# Substitutions in a nanobody against phage protein G5P

The target is the DNA-binding protein G5P of a filamentous Enterobacteria phage: MIKVEIKPSQAQFTTRSGVSRQGKPYSLNEQLCYVDLGNEYPVLVKITLDEGQPAYAPGLYTVHLSSFKVGQFGSLMIDRLRLVPAK

The starting nanobody (VHH) is: EVQLLESGGGEVQPGGSLRLSCAASGFTLSDYIMSWYRQAPGKQREWVSTISIGGTLYYAESVKGRFTISRDNAKNTLYLQMSSLRAEDTAVYYCATEEFIESSSYLSLSFYWGQGTLVTVKP

Here is the predicted structure of the unmutated complex.
């Protein structure tokens, strides 16, 4: 299982907004977490939250299958990390 | 049907203590992540503390060592024991739960909030 930790200092999201190169306004809510990829230390990762989604509370999580999509060339890709509480 | 009712707020002197309660109904409290949040006048609501389903405790750095989150599963009640209170702790305190609605291909996260209880630490 891919383990993800939201630390107390990461309990809130930040909003990044602007105008794209194509002239379209955008607004993204982003939350930091640590992901255990099997290396010696977990890595800092930025999650883009779905529209209207509140920040995850601190705690331990795993990656839900809805995080993945199939790319245009048939490769398995991450759409957005979506987390559920670790058991 | 889901209801969270906070109580135990009031006025205290700096250095004082209070115990907040959050009575839950419409769900079994121990099946969910339970949290305390607070909102001071003119500020955004901020996270204070969380107890995980498995009972692991998390605290914001600003309250660590002074506040203790706990739950009584028989009473379906969440608690926040606050000690060494400071003026900066003055806020309306809310309990909250996170509900995850999932299937193999779907996930939705919802928050349910109580009405809040006011804690005032005199200057």
């Amino acid at each position: 299982m891919i383990k993800v930790e939201i630390k107390p200092s990461q309990a809130q999201f930040t909003t990044r907004s602007g105008v794209s190169r194509q002239g379209k306004p955008y607004s993204l809510n982003e939350q930091l977490c640590y992901v255990d990829l099997g290396n010696e230390y977990p890595v800092l990762v930025k999650i883009t939250l779905d529209e209207g989604q509140p920040a995850y509370a601190p705690g331990l999580y795993t990656v839900h299958l809805s995080s993945f999509k199939v790319g245009q060339f048939g490769s398995l890709m991450i759409d957005r990390l979506r987390l559920v509480p670790a058991k | 049907e889901v209801q969270l009712l906070e109580s135990g707020g009031g006025e205290v002197q700096p250095g004082g203590s209070l115990r907040l309660s959050c009575a839950a109904s419409g769900f079994t409290l121990s099946d969910y992540i339970m949290s305390w949040y607070r909102q001071a006048p003119g500020k955004q609501r901020e996270w204070v503390s969380t107890i995980s389903i498995g009972g692991t405790l998390y605290y914001a750095e600003s309250v660590k060592g002074r506040f203790t989150i706990s739950r009584d599963n028989a009473k379906n009640t969440l608690y926040l024991q606050m000690s060494s209170l400071r003026a900066e702790d003055t806020a309306v305190y809310y309990c909250a739960t996170e509900e995850f609605i999932e299937s193999s291909s779907y996930l939705s996260l919802s928050f349910y909030w109580g009405q809040g209880t006011l804690v005032t630490v005199k200057p």

The site spans G5P's loop from Gln53 to Pro58, strand residues including Tyr61 and Arg82 to Pro85, and the loop residues Pro8, Ala11 and His64. The nanobody reaches it mainly through CDR3, helped by Ile33 in CDR1, Trp47 in the framework and Tyr58 in CDR2. Numbering is sequential along each chain, with no antibody scheme.

All structures and outcomes here are computed predictions, untested by experiment. Each mutant is made from, and compared with, the parent sequence, meaning the best design so far.

## F111Q

In CDR3, Phe111 rests against target Pro54. What happens with glutamine there?

Result: The mutant underperforms in silico. No reliable complex is predicted, so losing the ring's contact with proline is only a possible cause.

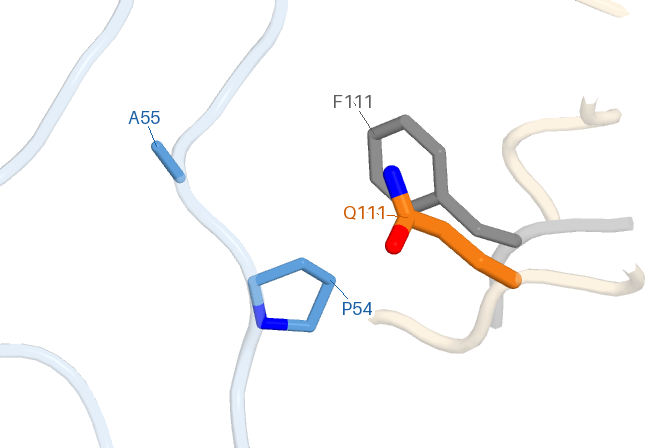
F111Q beside target Pro54 and Ala55, with the old side chain gray, the new one orange and target residues blue. Here and below, any dashes link polar atoms that lie close in one sampled model; the description keeps to bonds found in a majority of the models.

## L107V/L109P/F111Q

How does F111Q fare alongside valine and proline in place of two CDR3 leucines?

Result: This combination also underperforms, and its placement is uncertain. In the parent sequence, Leu107 meets target His64, Arg82 and Val84, while Leu109 meets target Pro54 and Tyr56. Less hydrophobic surface or a constrained backbone could be responsible.

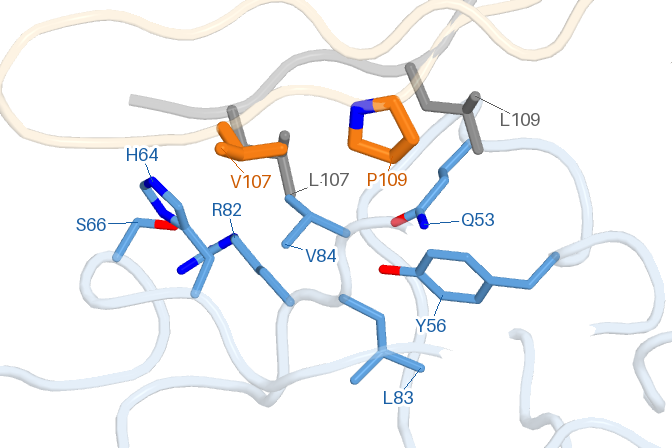
L107V/L109P with target residues including Tyr56, His64, Arg82 and Val84.

## Y58Q/E98M/E102T

What follows from replacing CDR2's Tyr58 and two CDR3 glutamates together?

Result: The parent sequence outperforms this mutant, which yields no dependable binding geometry. Methionine's side chain cannot reproduce Glu98's hydrogen bond to the target Ala57 backbone, but any of the substitutions might contribute.

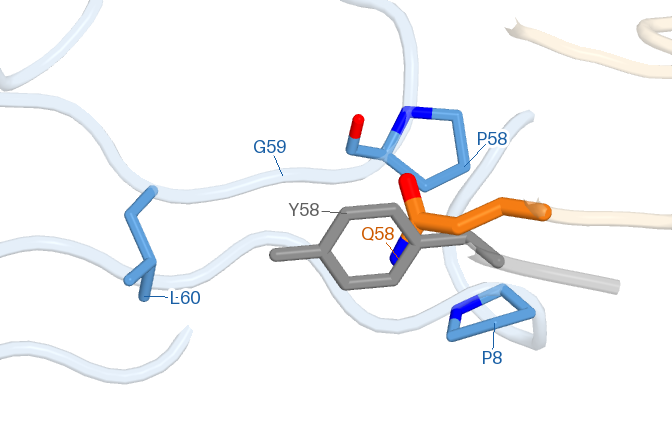
Y58Q near target Pro8, Pro58, Gly59 and Leu60.

## S105A

Binder Ser105 only grazes target His64 and Ser66. Does removing its hydroxyl matter?

Result: Computed performance is about level, and the parent sequence stays. Ala105 has no lasting contact. Binder Tyr106 gains contact with target His64 and Ser66, while binder Glu98 loses its hydrogen bond to the target backbone; such shifts may offset one another.

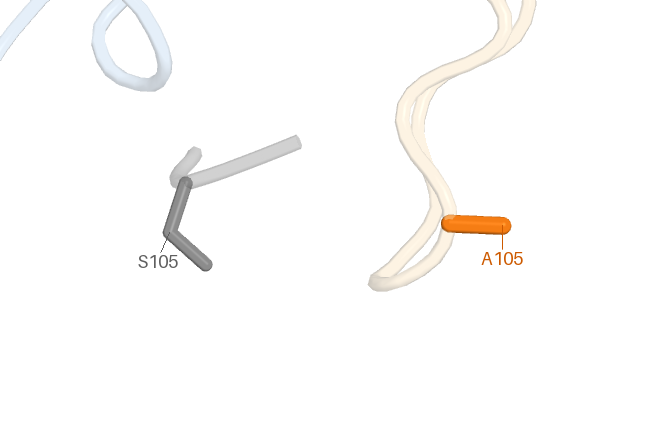
S105A, with the old binder laid onto the new pose and no target residue near enough to draw.

## E98Q

Binder Glu98 hydrogen-bonds to the backbone of target Ala57. What does its amide counterpart do?

Result: E98Q outperforms in silico and becomes the parent sequence. Gln98 keeps the Ala57 interactions and adds a hydrogen bond to target Tyr61. A neutral amide can both donate and accept hydrogen bonds, which plausibly suits this spot better than a charged carboxylate.

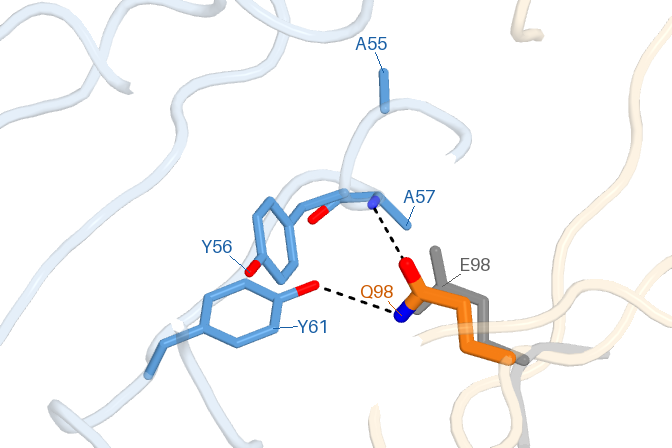
E98Q among target Ala55, Tyr56, Ala57 and Tyr61.

## S105D

With Gln98 in place, what is the effect of a negative charge at binder position 105?

Result: The mutant roughly matches the parent sequence and is not kept. Aspartate, like serine, merely brushes target Ser66. Together with the alanine result, this suggests a peripheral position.

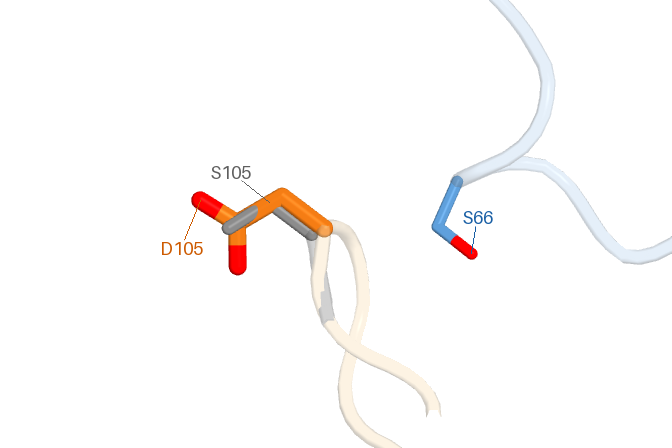
S105D next to target Ser66.

## E102D/S110K/F111Q

How does CDR3 respond to a shorter acid at 102, lysine at 110 and glutamine at 111?

Result: The mutant outperforms the parent sequence, and all three substitutions carry forward. Asp102 adds a hydrogen bond to target His64, Gln111 lies against target Pro54, and Lys110 has no persistent partner. Binder Gln98 gains a hydrogen bond to the target Ala55 backbone while losing the one to Tyr61.

This mutant alone cannot assign credit. It does show that F111Q, unfavorable by itself in the starting design, can be part of an improvement in another setting.

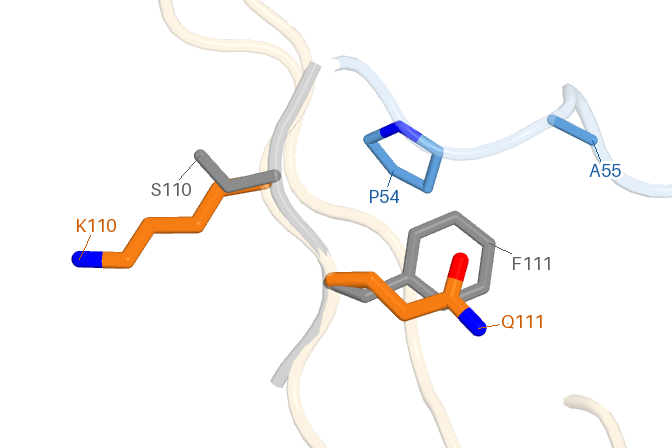
S110K/F111Q with target Pro54 and Ala55.

## Q98Y

Binder Gln98 now bonds to the backbone of target Ala55 and Ala57. How does tyrosine compare?

Result: Tyrosine underperforms in silico, although it keeps those hydrogen bonds. Despite new contacts elsewhere, binder Phe100, Leu107 and Leu109 lose touch with target Tyr56, Arg82 and Gln53, respectively. The larger side chain may disturb the rest of CDR3.

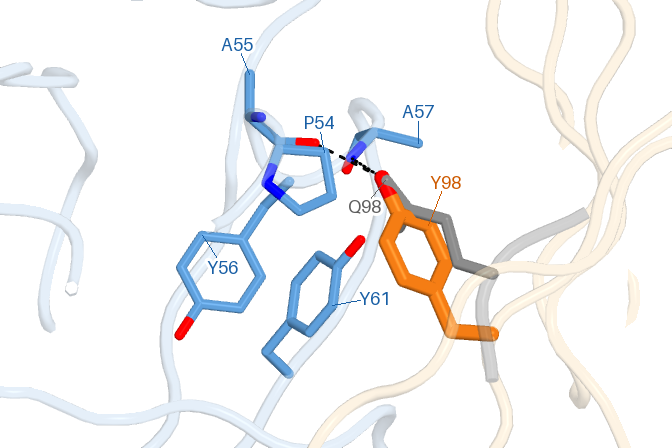
Q98Y alongside target Pro54 to Ala57 and Tyr61.

## F100Y/S105D/K110Y

What if binder positions 100 and 110 become tyrosine, and 105 aspartate?

Result: The mutant underperforms by a wide margin. Phe100 touches target Tyr56, Tyr61, Val84 and Pro85, whereas Tyr100 retains only Val84 and Pro85. Asp105 and Tyr110 hardly reach the target. A hydroxyl may fit this hydrophobic patch poorly, though F100Y is not tested alone.

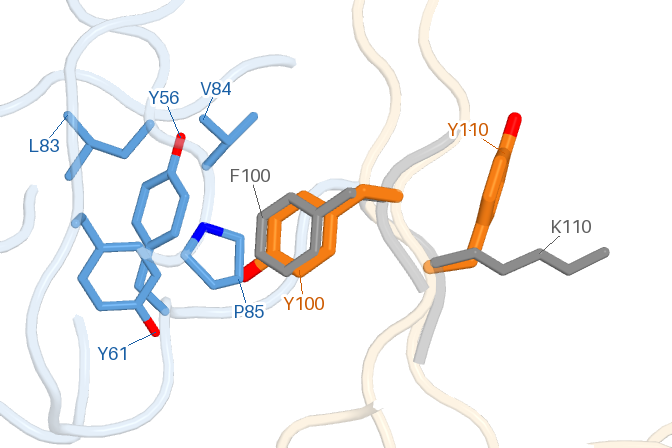
F100Y/K110Y with target Tyr56, Tyr61 and Leu83 to Pro85.

## Y58I

Binder Tyr58 covers target Pro8, Pro58 and Gly59. What changes with isoleucine?

Result: Y58I underperforms the parent sequence. Isoleucine still meets the prolines but loses Gly59. Glycine leaves the backbone accessible, and a flat ring probably covers it better than a shorter, branched side chain.

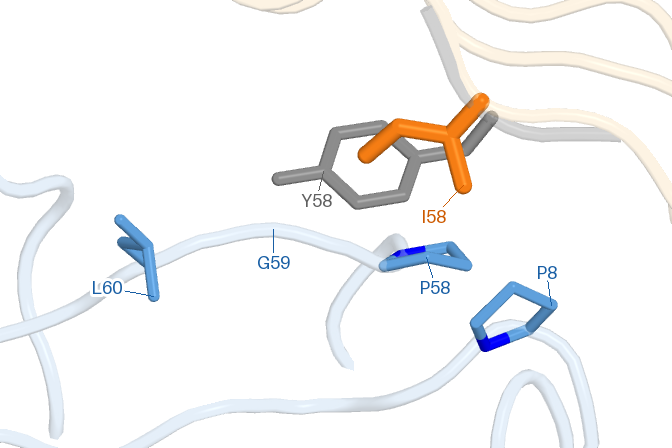
Y58I beside target Pro8, Pro58, Gly59 and Leu60.

## Q98W

How does tryptophan fare at binder position 98?

Result: It underperforms severely in silico. Trp98 leans on target Pro54, Ala55 and Tyr56 but forfeits the backbone hydrogen bonds. Binder Phe100 and Leu109 also lose target Tyr56, and Leu109 loses Pro54. Crowding combined with lost hydrogen bonds may explain why tryptophan costs more than tyrosine.

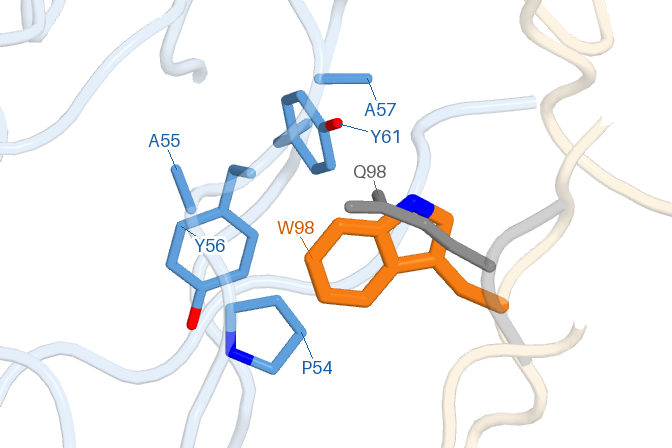
Q98W alongside target Pro54 to Ala57 and Tyr61.

## Y58M/F100K/D102Q

What happens when binder Tyr58 becomes methionine, Phe100 lysine and Asp102 glutamine?

Result: The parent sequence far outperforms this mutant, for which no credible complex emerges. Removing the rings and bringing charge to the patch around target Val84 are plausible causes, but neither can be separated from the change beside target His64.

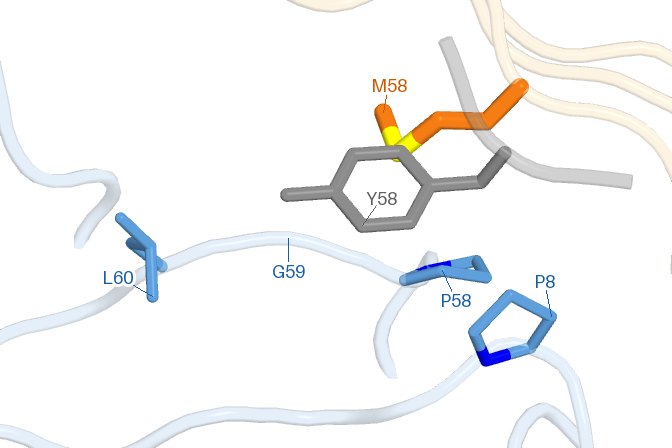
Y58M near target Pro8, Pro58, Gly59 and Leu60.

## D102E

Binder Asp102 hydrogen-bonds to target His64. What does returning to glutamate do?

Result: The mutant slightly outperforms in silico and becomes the parent sequence. Glu102 keeps the same interactions, and binder Leu107 adds contact with target Leu83, which may explain the small edge. The earlier gain from E102D/S110K/F111Q therefore appears to lie with S110K/F111Q.

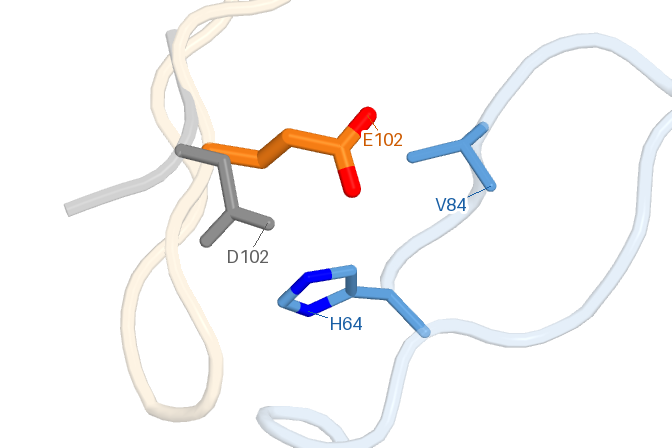
D102E with target His64 and Val84.

## F100V/S104A/L107P

How does CDR3 fare with valine at 100, alanine at 104 and proline at 107?

Result: This mutant underperforms. Val100 reaches only target Val84, Pro107 reaches only target His64, and Ala104 lacks even serine's faint contacts. Binder Glu102 also loses its hold on His64. Reduced hydrophobic coverage is a likely cause, although no substitution is isolated.

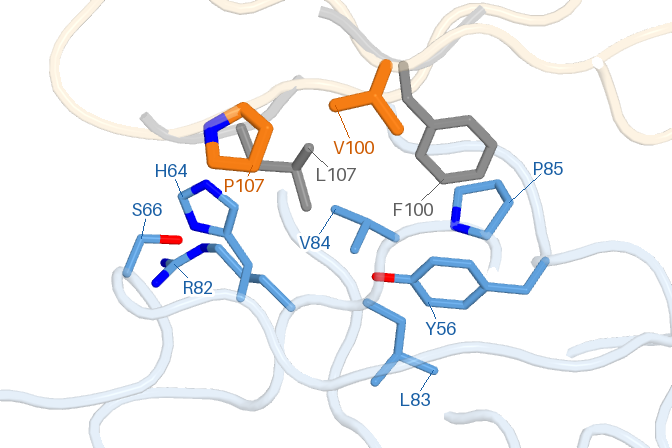
F100V/L107P with target residues including Tyr56, His64 and Arg82 to Pro85.

## The final design: E98Q/S110K/F111Q

The best design overall, reached with D102E, far outperforms the start in silico, with moderate confidence in its predicted interface: EVQLLESGGGEVQPGGSLRLSCAASGFTLSDYIMSWYRQAPGKQREWVSTISIGGTLYYAESVKGRFTISRDNAKNTLYLQMSSLRAEDTAVYYCATQEFIESSSYLSLKQYWGQGTLVTVKP

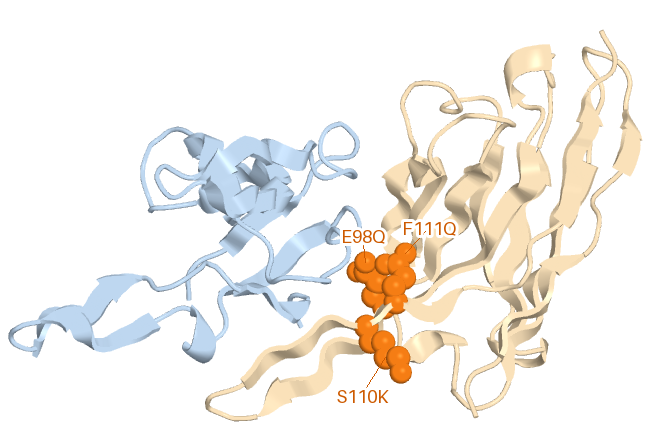
The final complex, with G5P pale blue, the nanobody pale orange and side chains that differ from the start as orange spheres.

## What G5P wants from a binder

The predictions favor a neutral, modestly sized hydrogen-bonding side chain at binder position 98, facing the backbone of target Ala55 and Ala57. Glutamine does best among those tried. At 102, either acid can engage target His64, with glutamate slightly ahead.

Around these polar contacts, they favor hydrophobic coverage: Phe100 against target Tyr56, Tyr61, Val84 and Pro85, Tyr58 across target Pro58 and Gly59, Leu107 along the target's Arg82 to Val84 strand, and Leu109 on its Pro54 loop. Evidence for 100, 107 and 109 comes from combined substitutions, and binder Ile33, Trp47 and Ser103 make contacts but are never varied. Position 105 tolerates alanine or aspartate, while Lys110 and Gln111 are supported only as a pair alongside Gln98.

The predictions disfavor bulky aromatics at 98, removal of the ring at 58, and combinations that shrink Phe100, make it more polar or put proline in place of Leu107 or Leu109.